The target was an HPr family phosphocarrier protein from Eubacteriales.

Target sequence: MIEIQVKINSTEEALRIVKEADKLDNDVDFMNGRVMVDAKSVIGVLSSDFSKPCKIVLLAERSDPGVETFIQTIQDNILKMEDTKR

Starting binder sequence: MNSLLSEDRRDLLEEIFEFFVEEVSRFVKDEGDREDFRREAREIYERYLENNPGGFGEEDIRRFLREMLRLFRRYLERALRRRRARQ

Co-folded model of the target and the binder:
């Protein structure tokens, strides 16, 4: 499981994250404050308040197909990343 | 730097509008409701284009999003009522 704290500064950045998450076969969740939504849901993510803490919860291993590409694509938005094996 | 990012955000506004038009078909099955949603959504979209000829700041985009979400939620509620009527 990979947890990624992100800073989203515009709606374009949020859309990019959703579109890139949608390319993965893995489950991807988006946490905004205490609320968790499907990170592949444009409505779910875009309806969030980006001034609150944002976290991507990627149910994957770094070696899974597309995961490294996803991380690199959103790299400029990453504040912190933790790989929690279990 | 933000002025460069907001210079041609009409594409973003259009992308959001088109997303909501597409998304309504996944959750709203009544064709009349779909048509009504598209018409109302287009009215909102066109108002934002008319009122912001020089471009859109992030706050304009967020306000547009809130209006589109409010409209979409209304149609989701309508769709839920139709499902209950069929059960």
């Amino acid at each position: 499981m990979i947890e990624i704290q992100v800073k989203i500064n515009s709606t374009e950045e949020a859309l990019r994250i959703v579109k890139e998450a949608d390319k993965l076969d893995n489950d991807v969740d988006f946490m905004n404050g205490r609320v968790m939504v499907d990170a592949k849901s444009v409505i779910g993510v875009l309806s969030s308040d980006f001034s609150k803490p944002c976290k991507i919860v990627l149910l994957a291993e770094r070696s899974d197909p597309g995961v490294e590409t996803f991380i690199q694509t959103i790299q400029d938005n990453i504040l912190k990343m933790e790989d929690t094996k279990r | 730097m933000n002025s460069l990012l907001s210079e041609d955000r009409r594409d973003l506004l259009e992308e959001i509008f088109e997303f909501f038009v597409e998304e309504v078909s996944r959750f709203v099955k009544d064709e009349g409701d779909r048509e009504d949603f598209r018409r109302e959504a287009r009215e909102i979209y066109e108002r934002y284009l008319e009122n912001n000829p020089g471009g859109f700041g992030e706050e304009d985009i967020r306000r547009f999003l809130r209006e589109m979400l409010r409209l979409f939620r209304r149609y989701l509620e309508r769709a839920l009522r139709r499902r209950r009527a069929r059960q």

The structures here were modeled, so every effect on binding should be read as a prediction rather than a measurement.

The first candidate combined Arg9 to Gly, Glu23 to Arg and Phe72 to Arg. With these in place, predicted binding was far weaker than for the starting design, which remained the running best. Arg9 had formed a salt bridge with target Glu12, while Glu23 and Phe72 had rested against target Ile43. The candidate could not be placed reliably on the target. Removing a charge pair and flanking a hydrophobic residue with arginines could both have hurt.

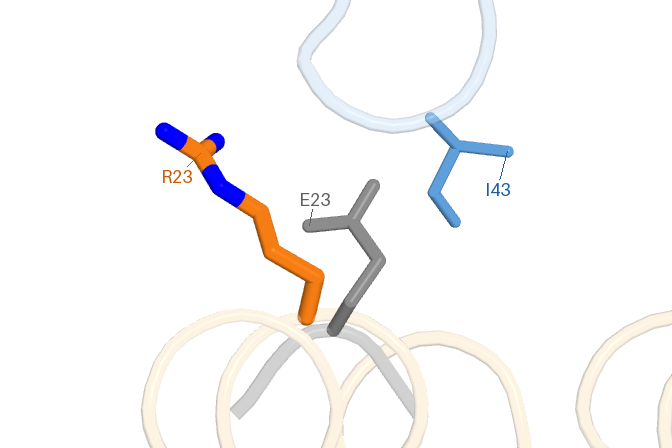
Glu23 to Arg near target Ile43, overlaid on the earlier pose, with the old side chain gray, the new one orange and the target blue. In every panel, a dashed line is a polar contact in that particular model; the text follows the consensus of the predictions, so the two can differ.

Scoring Glu15 to Asp, Glu58 to Arg and Arg62 to Gly together suggested much poorer binding. Glu15 had paired with target Lys19, Glu58 had hydrogen-bonded to target Thr11, and Arg62 to the backbone of target Leu46 and Ser48. No dependable complex emerged, and the blame could not be divided among the three mutations.

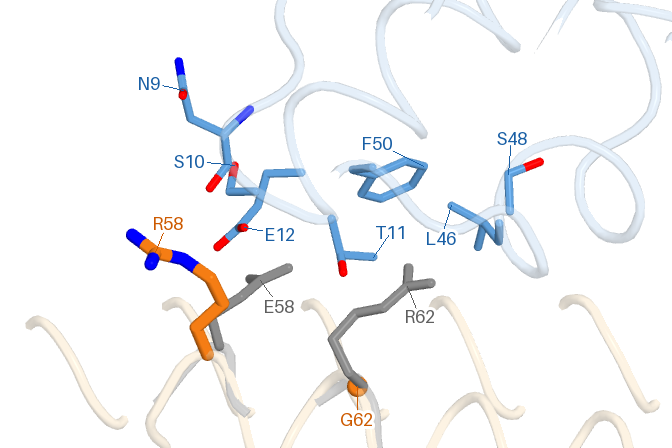
Glu58 to Arg and Arg62 to Gly, overlaid on the earlier pose, near target Thr11, Leu46 and Ser48.

With Leu69 to His, in the third helix, the binder was expected to hold the target more avidly, and this became the running best. The leucine had touched target Ser47, whereas the histidine lay against target Ile43. A ring that can both pack and tolerate water may suit this partly polar surface.

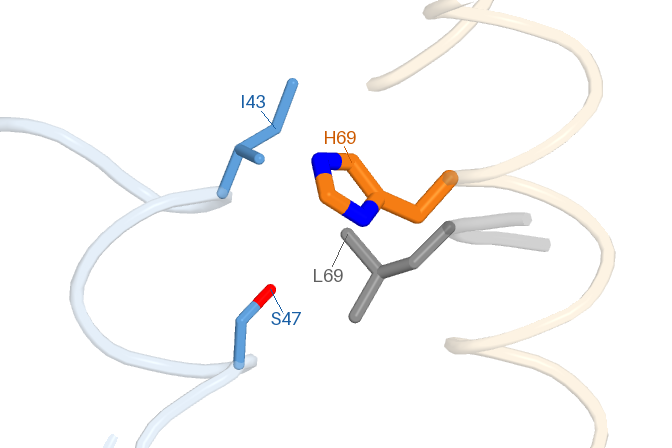
Leu69 to His with target Ile43 and Ser47.

After Leu12 to Phe, in the first helix, modeled binding deteriorated, and the leucine stayed. The ring kept the contacts with target Thr11 and Glu12 and also reached target Leu15. Touching more of the target was evidently no guarantee of improvement, and the contacts did not explain the loss.

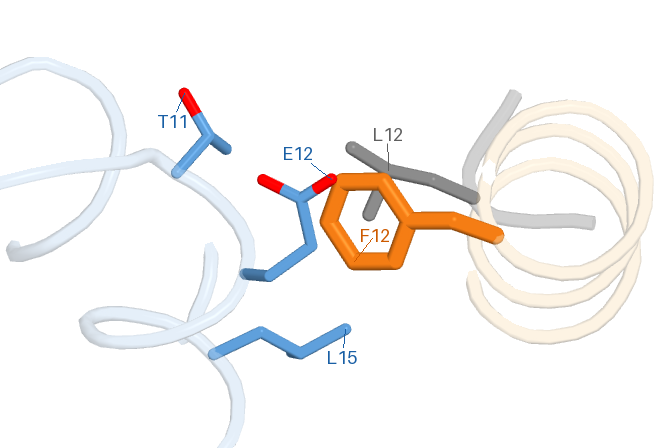
Leu12 to Phe with target Thr11, Glu12 and Leu15.

The candidate carrying Phe56 to Ile, Leu65 to Val and Phe72 to His showed a predicted affinity gain, and all three were carried forward. Loop position 56 had no lasting target contact either way, while Val65 and His72 still met target Leu46 and Ile43, respectively. Elsewhere, binder Ile16 gained contact with target Leu46, Phe20 with target Val42, and Glu23 hydrogen-bonded to target Ser41. Binder Leu12 left target Thr11, Arg9 lost its salt bridge to target Glu12, and Glu58 moved away from that same negative charge. The binder seemed to have reseated itself, though no single mutation could be credited.

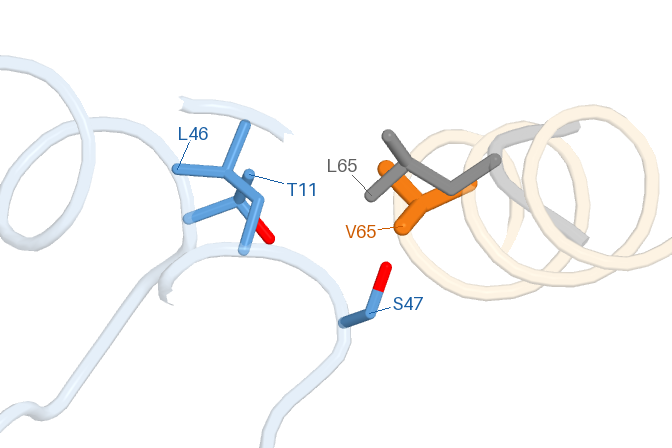
Leu65 to Val with target Thr11, Leu46 and Ser47.

Phe19 to Leu, in the first helix, was predicted to outperform the running best and replaced it. The phenylalanine had touched target Leu15, Lys19 and Val42; the leucine kept only the two hydrophobic partners. Neighboring Phe20 now reached target Leu46, suggesting that the smaller side chain let the helix settle more snugly.

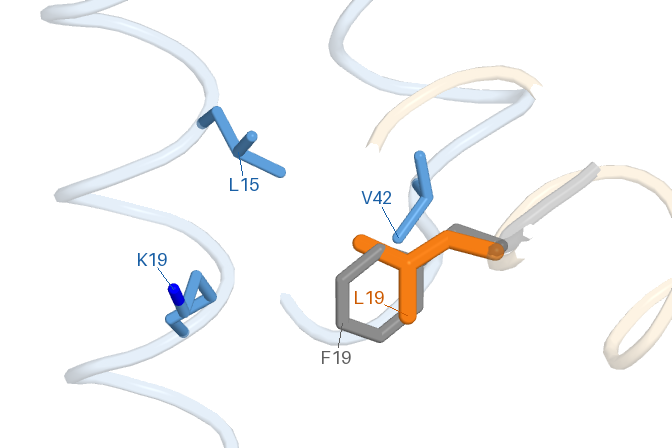
Phe19 to Leu with target Leu15, Lys19 and Val42.

With Glu58 to Asp in place, computed binding was weaker than for the running best. In the third helix, aspartate still touched target Ser10 and hydrogen-bonded to Thr11, including its backbone. However, binder Arg62 lost its own hydrogen bond to that threonine. The shorter side chain perhaps kept its bonds at the expense of the surrounding geometry, and the glutamate stayed.

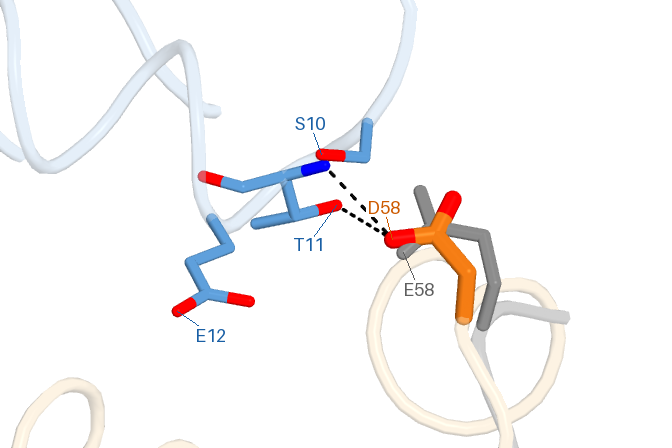
Glu58 to Asp with target Ser10, Thr11 and Glu12.

Scoring Glu58 to Gln suggested far poorer binding. Glutamine matches glutamate in length but lacks its charge, and it only grazed target Asn9, Ser10 and Thr11. Binder Arg62 again lost its bond to the threonine, and Phe20 left target Leu46, although His69 gained contact with target Ile43. Target Thr11 begins a helix, where exposed backbone NH groups welcome a negative charge, which probably explains why a neutral amide fell short.

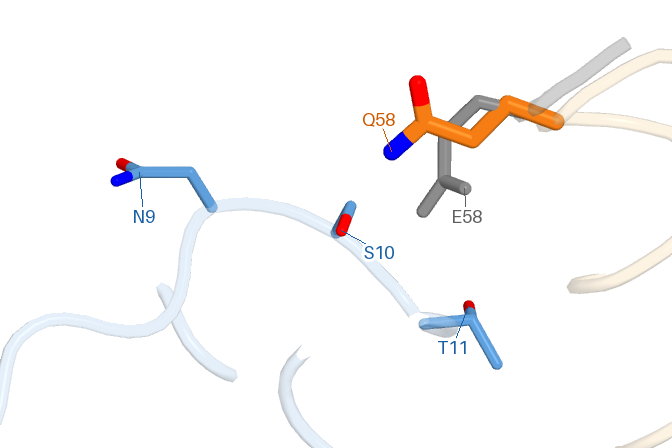
Glu58 to Gln with target Asn9, Ser10 and Thr11.

With Leu12 to Phe, now tried on the updated running best, the binder was expected to bind much as before, and the mutation was not adopted. The leucine had touched only target Glu12, and the ring added target Thr11 and Leu15. Possibly offsetting this, Phe20 lost target Leu46 and Glu58 approached the like charge of target Glu12. Extra bulk here had helped in neither background.

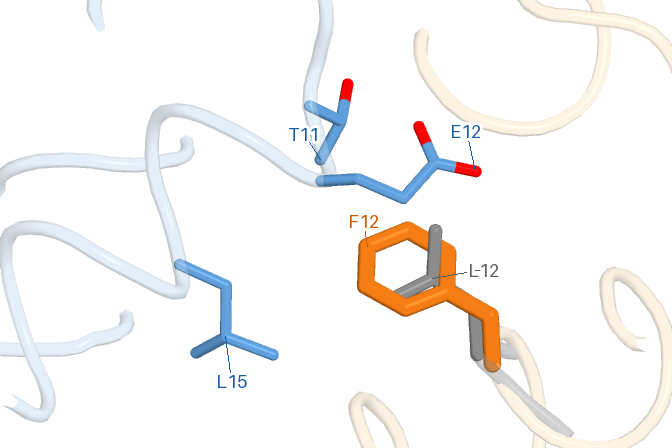
Leu12 to Phe with target Thr11, Glu12 and Leu15.

After Phe20 to Asn, Arg62 to Leu and Val65 to Glu, predicted binding deteriorated sharply, leaving no trustworthy pose. Phe20 had covered target Val42, Ile43 and Leu46, and Val65 had also met that leucine. The candidate thus put polar groups against a hydrophobic patch while removing the hydrogen bonds of Arg62, and either could have been costly.

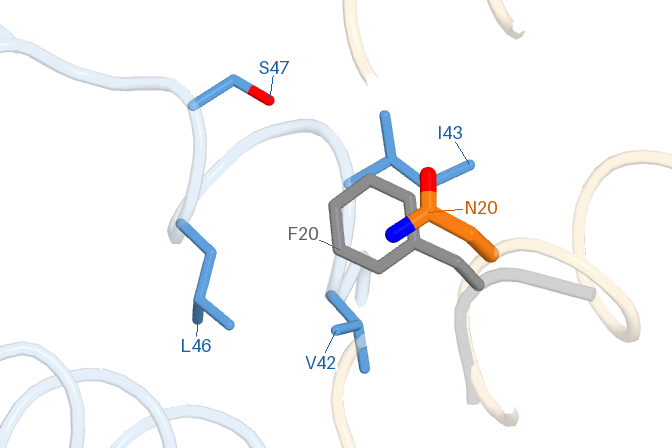
Phe20 to Asn, overlaid on the earlier pose, with target Val42, Ile43, Leu46 and Ser47.

The Arg66 to Ala candidate came out level in predicted affinity and was not kept. Although position 66 lies in the third helix next to Val65, neither side chain engaged the target consistently, so there was apparently little to lose.

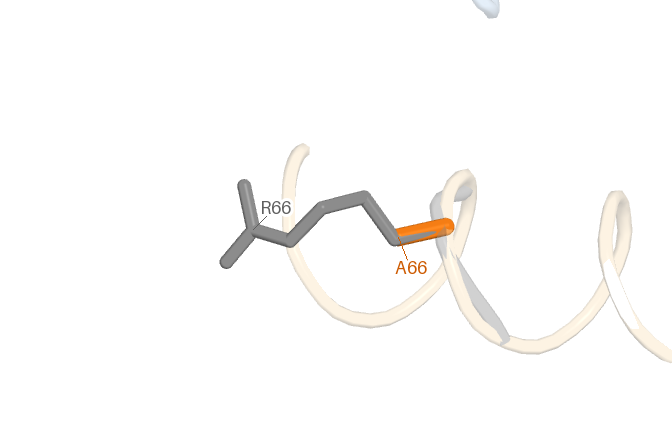
Arg66 to Ala, with no target residue close enough to draw.

Glu46 to Asp, in the binder's second helix, was predicted to match the running best, which stayed unchanged. The mutation preserved the charge, and neither residue had a persistent partner on the target.

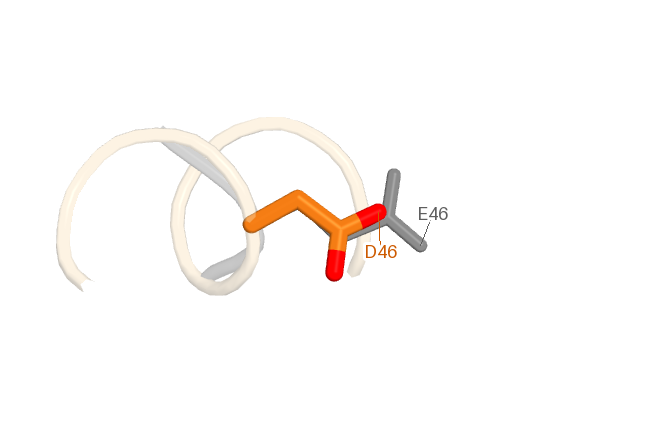
Binder Glu46 to Asp, with no target residue close enough to draw.

With Asp8 to Arg in place, modeled binding was about the same as for the running best, so the aspartate stayed. It had made no regular target contact from its loop, whereas the arginine formed a salt bridge with target Glu12. Such a pair on a flexible edge may barely repay the cost of displacing water and ordering the side chain.

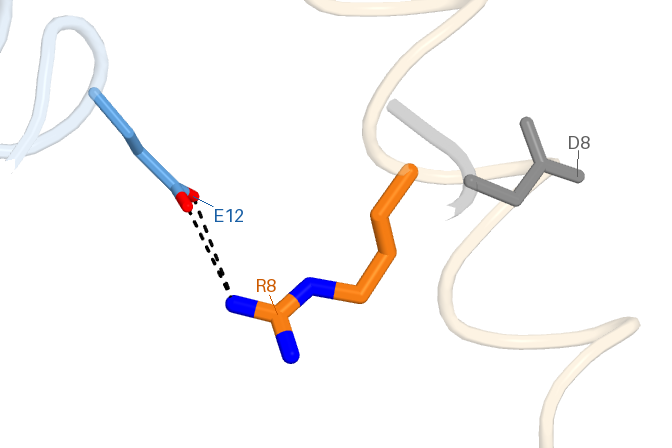
Asp8 to Arg with target Glu12, the old binder overlaid on the new pose.

Scoring Arg62 to Glu suggested poorer binding, and the arginine was retained. From the third helix it had hydrogen-bonded to target Thr11 and the backbone of Leu46 and Ser48, while leaning on target Phe50. The glutamate merely brushed the threonine. Backbone carbonyls near the end of a helix favor a positively charged hydrogen-bond donor, a role that a carboxylate presumably could not fill.

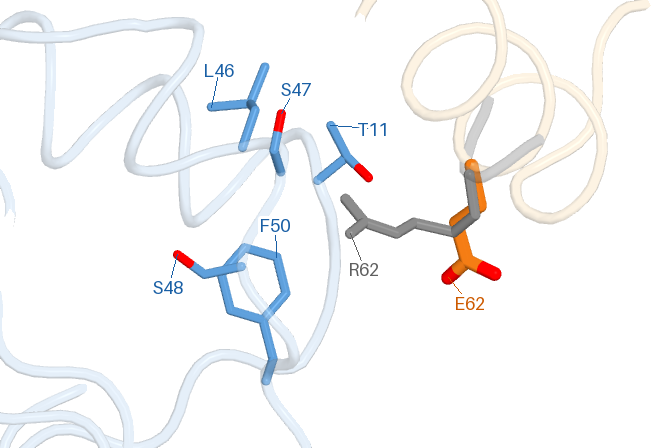
Arg62 to Glu with target Thr11, Leu46, Ser48 and Phe50.

With Leu19 to Val, Phe20 to Pro and Ile61 to Val, the binder was expected to bind far less avidly. Val19 kept target Val42 but lost Leu15, Pro20 retained only target Ile43, and Val61 still touched target Thr11. Binder Glu23 also slipped off target Ile43. New contacts from binder Leu12, Val65 and His69 did not make up for this. Reduced hydrophobic coverage and a proline inside the first helix were both plausible causes.

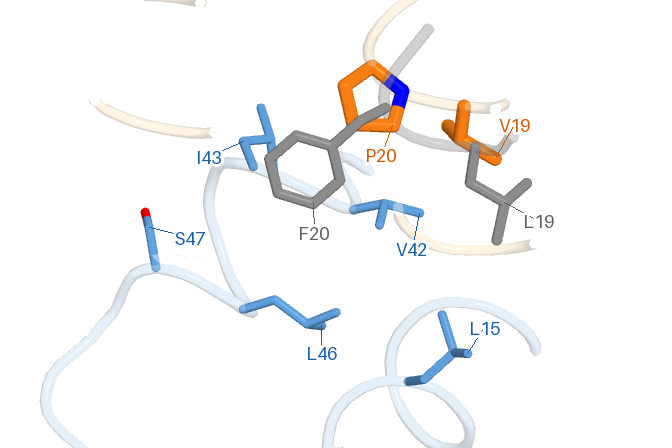
Phe20 to Pro and Leu19 to Val with target Leu15, Val42, Ile43 and Leu46.

After Glu23 to Asn, in the first helix, computed binding deteriorated greatly. The glutamate had hydrogen-bonded to target Ser41 and the backbone of Val42 and Ile43, at the start of another target helix. The asparagine made only glancing contact with target Lys40, Ser41 and Val42, and Phe20 lost target Leu46. Shorter and uncharged, it probably could not cap that helix, so the glutamate stayed.

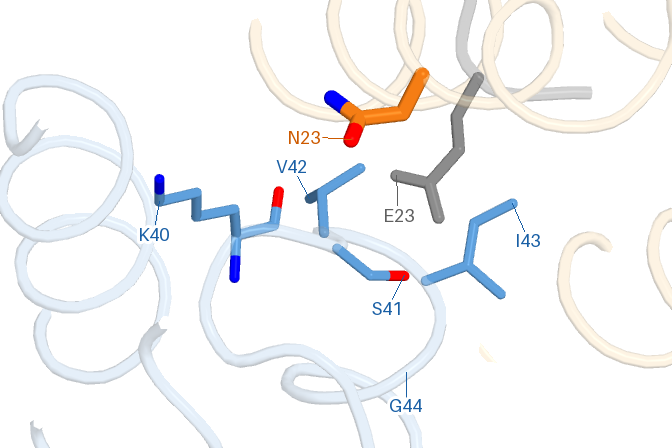
Glu23 to Asn with target Lys40, Ser41, Val42 and Ile43.

The Glu58 to Ile candidate showed a large predicted affinity loss. Isoleucine cannot hydrogen-bond through its side chain, and it kept no stable contact with the target. Binder Arg62 lost its bonds to target Thr11 and Leu46, and Phe20 also left that leucine. Together with the aspartate and glutamine results, this implied that both charge and reach mattered at position 58.

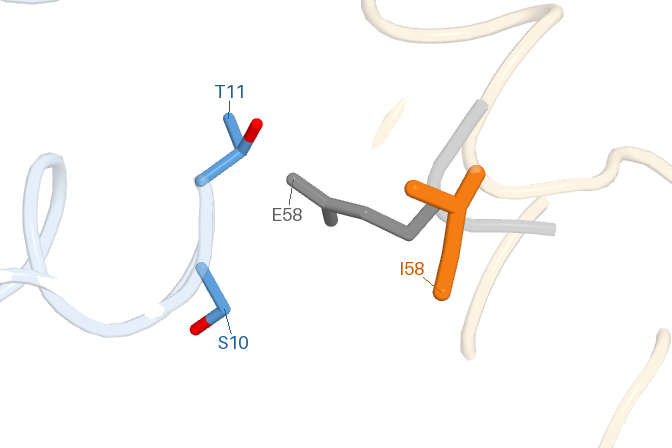
Glu58 to Ile with target Ser10 and Thr11.

The best design overall carried Phe19 to Leu, Phe56 to Ile, Leu65 to Val, Leu69 to His and Phe72 to His. It had a confidently modeled interface and was predicted to bind far better than the starting design.

Final binder sequence: MNSLLSEDRRDLLEEIFELFVEEVSRFVKDEGDREDFRREAREIYERYLENNPGGIGEEDIRRFVREMHRLHRRYLERALRRRRARQ

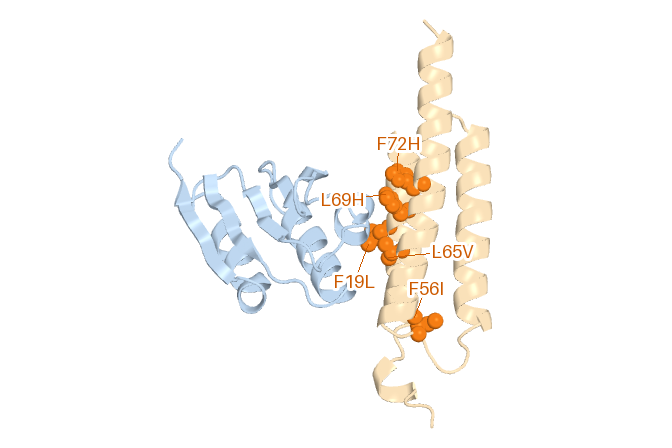
The final complex, with the target pale blue, the binder pale orange and the side chains changed from the start as orange spheres.

For this target, the predictions favored hydrophobic packing held between polar anchors. Binder Ile16, Leu19, Phe20 and Val65 covered target Leu15, Val42, Ile43 and Leu46, with leucine preferred to phenylalanine at position 19. Histidines at 69 and 72 bordered this patch, finally resting on target Ser47 and Ile43, although only His69 was tested alone. Binder Ile61 met target Thr11, and Glu15 paired with target Lys19. The anchors were glutamates at 23 and 58, facing the starts of two target helices, and arginine at 62, bonding to the backbone of target Leu46 and Ser48.

The predictions argued against shortening or neutralizing those glutamates and against reversing the charge of Arg62. Less directly, through combined mutations, they discouraged asparagine or proline at 20 and an acid at 65. More bulk at 12, an added salt bridge from 8 and the changes at binder positions 46 and 66 brought no predicted benefit.